# Mutating a minibinder against HigB

The target is the mRNA interferase HigB from Deinococcus.

Target sequence: MNVIAFKTLQAFAAECPDAEASLAAWYKHVRAAEYRSFADVKADFGSADWVEGFIVFNIGGNKYRLIVSPNFTYKTFFVKHILTHRQYDNWEP

Starting binder sequence: MKEELLETLEEAEDNGNTPLQTMKIVFAYYIDENGAAAYPSAFKTFEEHKAKGVDTREDVLAFIDALAAQ

Backbone model:
Amino acid sequence: MNVIAFKTLQAFAAECPDAEASLAAWYKHVRAAEYRSFADVKADFGSADWVEGFIVFNIGGNKYRLIVSPNFTYKTFFVKHILTHRQYDNWEP
Amino acid sequence: MKEELLETLEEAEDNGNTPLQTMKIVFAYYIDENGAAAYPSAFKTFEEHKAKGVDTREDVLAFIDALAAQ
């Protein structure tokens, strides 16, 4: 999958160093993968959720939520937000 | 919007996409940001540019200009 914007992930990782390894692993895995639907994503990421057209990934265990808008036709994930657990509780999709 | 479309073009190119693949990613970004109501006119523009051939960065820039004029 293409990931847009990788610079958003890098900026977050610079501010939250404990997320860096988890985000790098996520990015590497998703870049090498080709997903046709959320079912394929769920098979790779068992804790991933589908929320109102977004995919929500757990990053760094329960510390962070990575919010992605998928386009499976054009094989692209658009990074929308990287939130703490507390920020995610208040997130309106 | 044009600045965001240009940034999307640059990142897609940095990922090693062809001009046609880049134009598809830019189109997908535009729909993601503007919602389903934008799809009919944006898709018409996409199909018109695709039919001319998408071989260079300039071809994608022309498509971006046409989207930004929507």
């Amino acid at each position: 999958m293409n990931v847009i914007a990788f610079k958003t992930l890098q900026a977050f990782a610079a501010e939250c160093p404990d997320a860096e390894a988890s985000l790098a692993a996520w990015y590497k895995h998703v870049r090498a993968a080709e997903y046709r639907s959320f079912a394929d994503v769920k098979a790779d990421f068992g804790s991933a959720d589908w929320v109102e057209g977004f995919i929500v990934f757990n990053i760094g265990g329960n510390k962070y939520r990575l919010i992605v808008s998928p386009n499976f036709t054009y094989k692209t994930f658009f990074v929308k937000h990287i939130l703490t657990h507390r920020q995610y509780d208040n997130w309106e999709p | 919007m044009k600045e965001e479309l240009l940034e999307t073009l640059e990142e897609a190119e940095d990922n090693g996409n062809t001009p046609l693949q880049t134009m598809k990613i830019v189109f997908a970004y535009y729909i993601d940001e503007n919602g389903a109501a934008a799809y009919p006119s944006a898709f018409k523009t996409f199909e018109e540019h695709k039919a001319k051939g998408v071989d260079t960065r300039e071809d994608v820039l022309a498509f971006i200009d046409a989207l930004a004029a929507q």

All structures and effects on binding described here are computed predictions, not measurements.

## Design 1: K24W/I25H

Would K24W/I25H mature the starting binder's affinity?

Result: No, predicted affinity erodes sharply.

In the binder's second helix, K24 rests against target Y74 and I25 against target N2. The variant cannot be placed reliably. The rings may crowd the interface, but neither mutation is tested alone. The start remains the baseline.

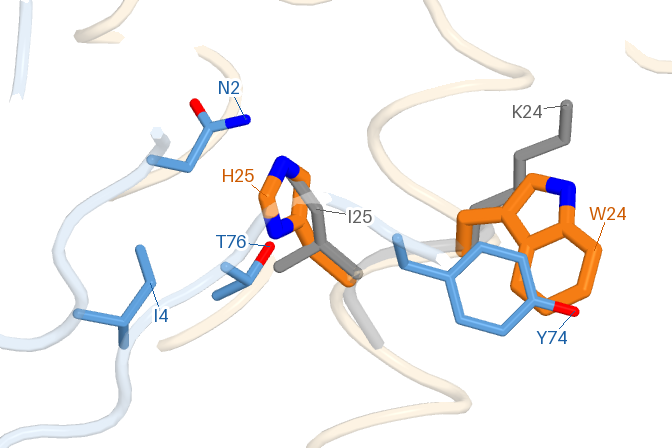
K24W/I25H overlaid on the earlier pose near target N2 and Y74, with old side chains gray, new ones orange and target residues blue. These views use one predicted model apiece and draw its polar contacts as dashes; some don't hold up in repeat predictions, and the text doesn't count them.

## Design 2: Y29E

How does Y29E affect binding strength?

Result: Predicted binding strength decreases.

Both side chains reach from helix 2 to F78 on a target strand. A charged glutamate probably suits that nonpolar ring less well than tyrosine does. Y29 stays.

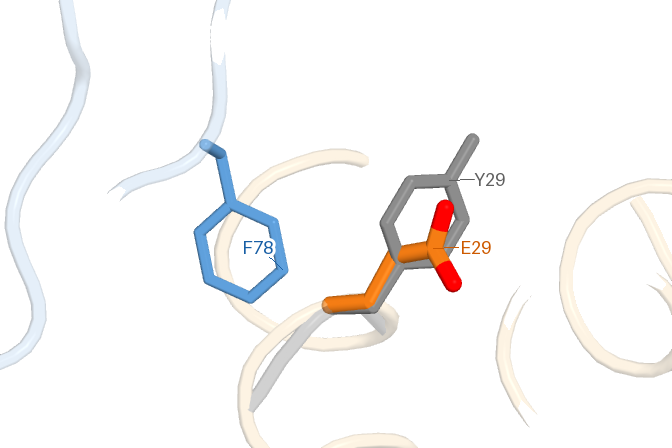
Y29E beside target F78.

## Design 3: N15E/I25V

Does N15E/I25V give a stronger binder, a weaker binder or no change?

Result: A stronger binder is predicted.

In helix 1, N15 only grazes the target. E15 lies against target N2, V3 and R31, hydrogen-bonds to target Y27 and the V3 backbone, and engages R31 through a salt bridge and its own backbone. V25 keeps contact with target N2 and adds target I4, which binder E11 releases. Either mutation could explain the gain, and both enter the baseline.

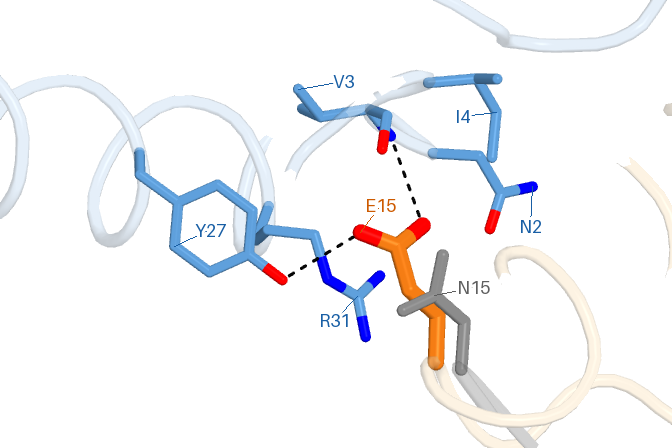
N15E among target N2, V3, Y27 and R31.

## Design 4: E11V/Y29A

Would E11V/Y29A tighten or loosen the grip on the target?

Result: Loosen it greatly, by prediction.

In the baseline, E11 in helix 1 touches target A5 and hydrogen-bonds to the target F6 backbone, while Y29 meets target F78. The variant has no dependable pose, perhaps because a polar anchor and an aromatic contact go together. Neither mutation is kept.

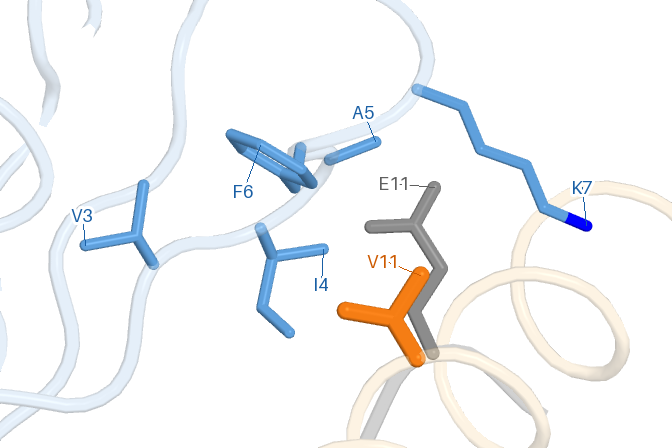
E11V near target I4, A5 and F6.

## Design 5: D32L

Is D32L bad news for binding?

Result: Yes, predicted binding is far weaker.

From helix 2, D32 hydrogen-bonds to target S69, touches target F78 and forms a salt bridge with target K80. Leucine contacts S69 and F78 but makes neither polar interaction, the likely cost. Binder E11 also loses its bond to the target backbone. D32 stays.

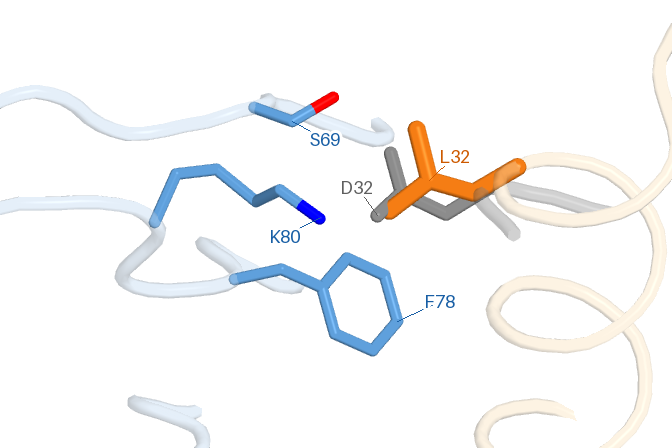
D32L with target S69, F78 and K80.

## Design 6: A12F

Where does A12F stand relative to the baseline?

Result: Far behind in predicted binding.

A12, in helix 1, sits at the edge of contact with target I4. With phenylalanine, no convincing pose emerges, suggesting too little room for a ring. A12 stays.

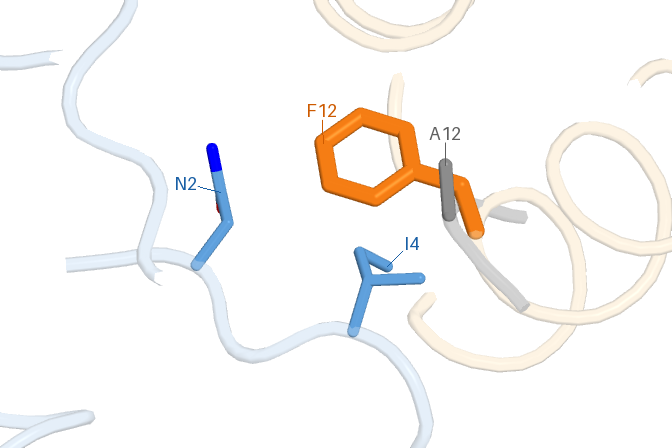
A12F near target N2 and I4.

## Design 7: K24E

Would K24E count as an affinity-maturing mutation?

Result: Yes, predicted affinity rises greatly.

Lysine and glutamate both lie against Y74 in a target loop, so the contacts do not explain the gain. Negative charge may suit the surroundings better. E24 joins the baseline.

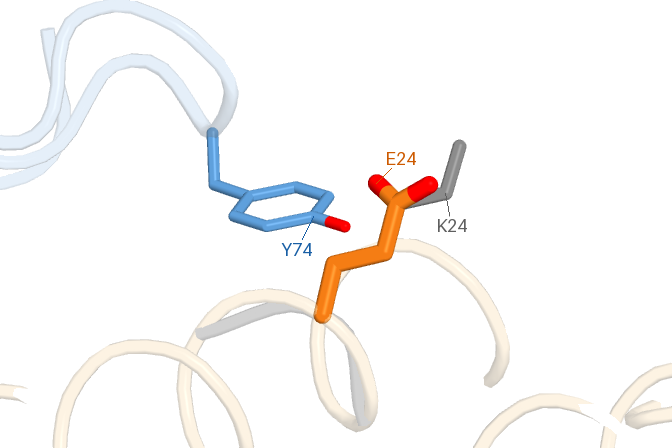
K24E beside target Y74.

## Design 8: E11V

What does E11V alone do to binding strength?

Result: Modelled binding strength falls steeply.

E11 now touches target A5 and F6 and hydrogen-bonds to the target backbone at F6 and K7. Valine's side chain cannot make such bonds and meets target I4 instead. Binder E15 also loses hydrogen bonds to target Y27 and R31, so the damage may extend beyond position 11. E11 stays.

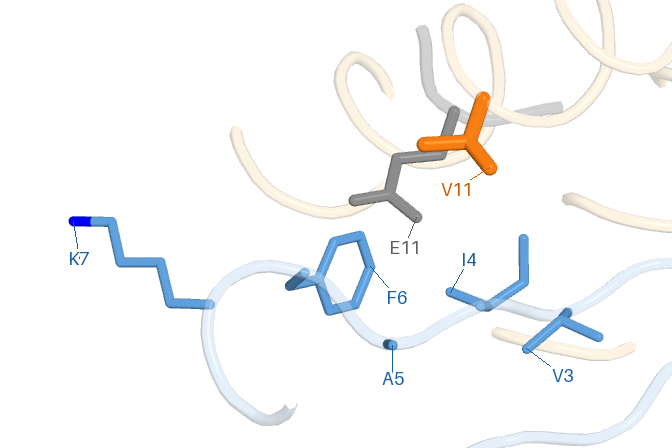
E11V along target V3 to K7.

## Design 9: N17H

Is the N17H binder stronger, weaker or unchanged?

Result: Much weaker, as computed.

N17, in a binder loop, hydrogen-bonds to target N2. Histidine retains that bond and adds packing, so local contacts do not explain the drop. The ring may shift the binder, since E11 loses its hold on target K7 and rearranges nearby contacts. N17 stays.

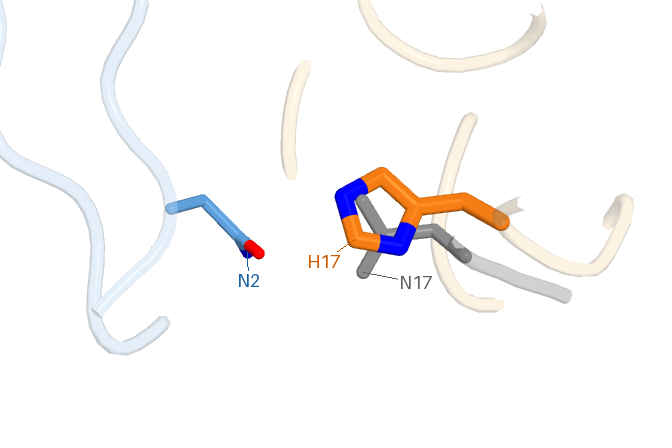
N17H beside target N2.

## Design 10: E15Q

Would E15Q tighten or loosen the grip?

Result: It is expected to tighten it.

Glutamine keeps the hydrogen bond to the target V3 backbone, still leans on target R31, and still bonds to R31 through its own backbone. The salt bridge and the bond to target Y27 disappear, so charge seems dispensable here, though the contacts do not explain the improvement. Q15 enters the baseline.

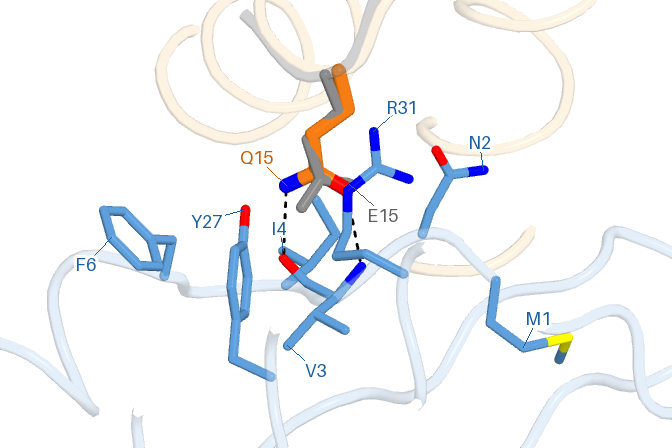
E15Q among target N2, V3, Y27 and R31.

## Design 11: N17F

Is N17F bad news for binding?

Result: Yes, very bad news in the prediction.

Phenylalanine presses against target N2 but cannot replace asparagine's hydrogen bond. Since histidine keeps that bond and also fares badly, bulk is the likelier shared problem. The baseline holds.

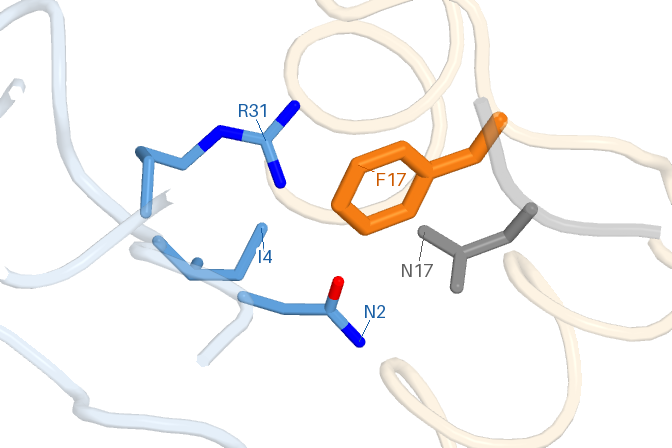
N17F near target N2, I4 and R31.

## Design 12: F46I

Where does F46I stand against the baseline?

Result: About level in predicted binding.

F46, in helix 3, only brushes target Y74, and isoleucine makes no lasting target contact. The position appears peripheral, and F46 stays.

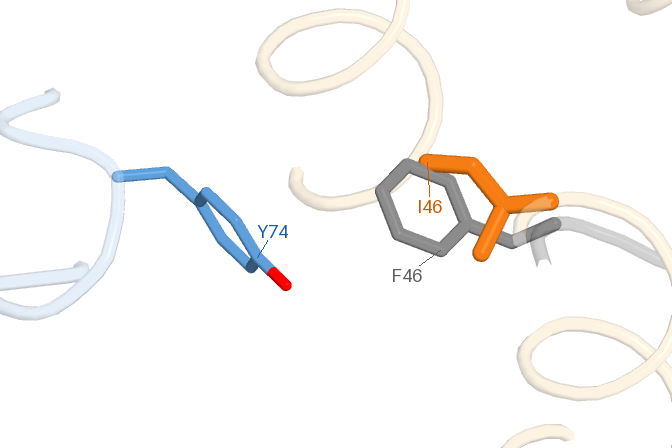
F46I near target Y74.

## Design 13: D32Y

Would D32Y mature affinity?

Result: No, it erodes predicted affinity.

Tyrosine rests on target S69 and F78 without aspartate's hydrogen bond or salt bridge. Binder E33 also loses its salt bridge to target K80. Aromatic packing apparently cannot make up for this, so D32 stays.

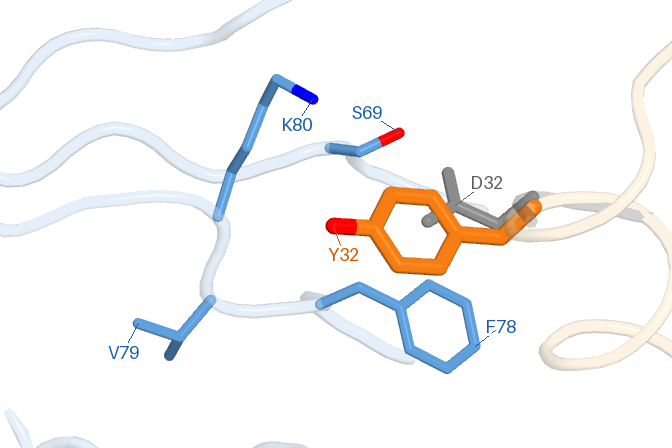
D32Y with target S69, F78 and K80.

## Design 14: E11I

What is the impact of E11I on binding strength?

Result: Predicted binding strength is essentially unaffected.

Isoleucine trades glutamate's hydrogen bonds for packing against target I4 and F6. Binder E4 and E7 also reach target F6, and E7 bonds to the target K7 backbone. These gains may compensate in a way that valine's do not. The baseline keeps E11.

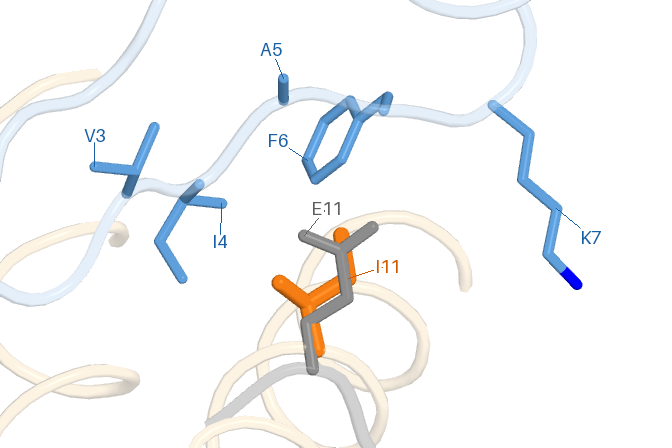
E11I along target V3 to K7.

## Design 15: E24V

Does E24V make the binder stronger, weaker or no different?

Result: A far weaker binder is predicted.

Valine still meets target Y74, but binder A28 loses contact with target N71. Along with K24E, this suggests that negative charge matters more here than simply touching the ring. E24 stays.

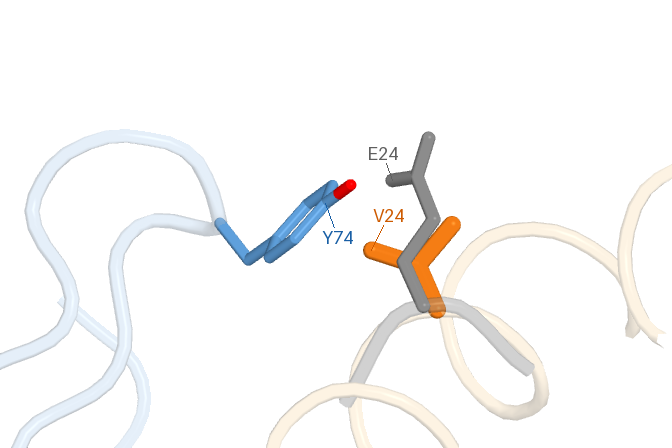
E24V beside target Y74.

## Design 16: T8W

Would T8W tighten or loosen the hold on the target?

Result: The modelled hold loosens greatly.

T8, in helix 1, scarcely reaches target I4, whereas tryptophan spreads over target I4, A5 and K7. The added contacts do not explain the loss, though the large ring may seat the helix poorly. T8 stays.

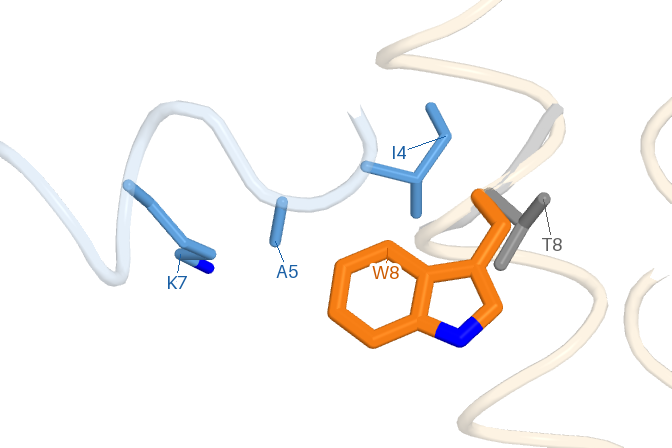
T8W with target I4, A5 and K7.

## Design 17: D32Q

Is D32Q bad news for binding?

Result: Yes, binding is expected to weaken.

Glutamine preserves the hydrogen bond to target S69 and contact with target F78, but not the salt bridge to target K80. Leucine and tyrosine lose that bridge too, which points to the value of aspartate's charge. D32 stays.

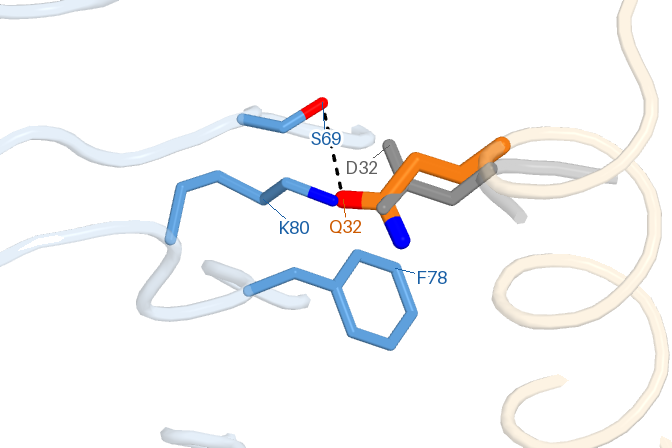
D32Q with target S69, F78 and K80.

## Design 18: Q15L/Y29M

How does Q15L/Y29M compare with the baseline?

Result: It falls behind in predicted binding.

L15 touches target N2 and R31 but lacks glutamine's bond to the target V3 backbone. M29 still meets target F78, now without an aromatic ring. Either loss could be responsible, and neither mutation is kept.

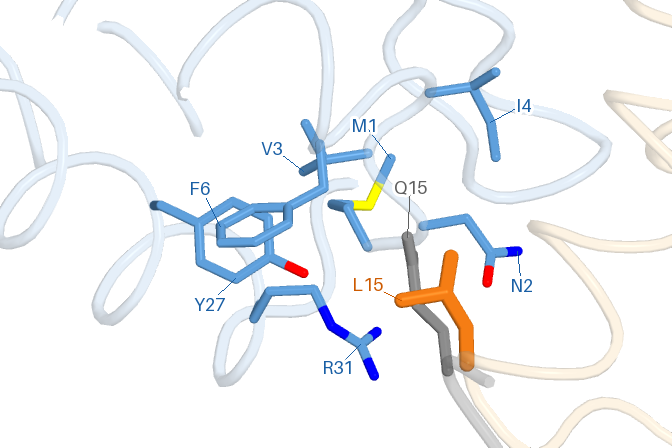
Q15L among target N2, V3 and R31.

## Design 19: A28L

Would A28L be an affinity-maturing mutation?

Result: No, computed affinity drops sharply.

A28, in helix 2, nestles among target N71, Y74 and F78. Leucine touches the same residues, but binder F27 loses target Y74, and E11 and Q15 lose hydrogen bonds to target K7 and R31, respectively. The larger side chain probably wedges the surfaces apart. A28 stays.

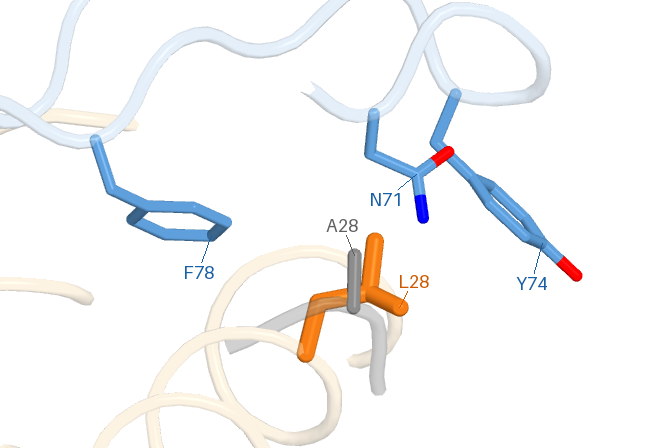
A28L among target N71, Y74 and F78.

## Final design: N15Q/K24E/I25V

Design 10 is the best overall and is predicted to bind far better than the start.

Final binder sequence: MKEELLETLEEAEDQGNTPLQTMEVVFAYYIDENGAAAYPSAFKTFEEHKAKGVDTREDVLAFIDALAAQ

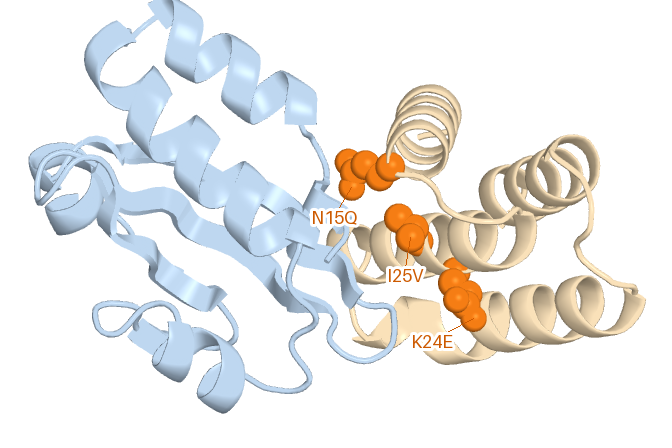
The final complex, with the target pale blue, the binder pale orange and the N15Q/K24E/I25V side chains as orange spheres.

## What this target wants from a binder

Along the target's N-terminal segment, the predictions favor hydrogen-bonding side chains: binder E11 at the backbone of target F6 and K7, Q15 at the backbone of target V3, and a compact N17 at target N2. Position 11 tolerates isoleucine but not valine. Binder V25 covers target I4, although its own contribution is untested.

On helix 2, they favor glutamate at 24 beside target Y74, a small alanine at 28, tyrosine at 29 against target F78, and aspartate at 32 for target S69 and K80. Binder F27 and E33 also contact this face.

They disfavor bulky side chains at binder positions 8, 12, 17 and 28, and loss of negative charge at 24 or 32. Extra contact alone does not ensure better predicted binding.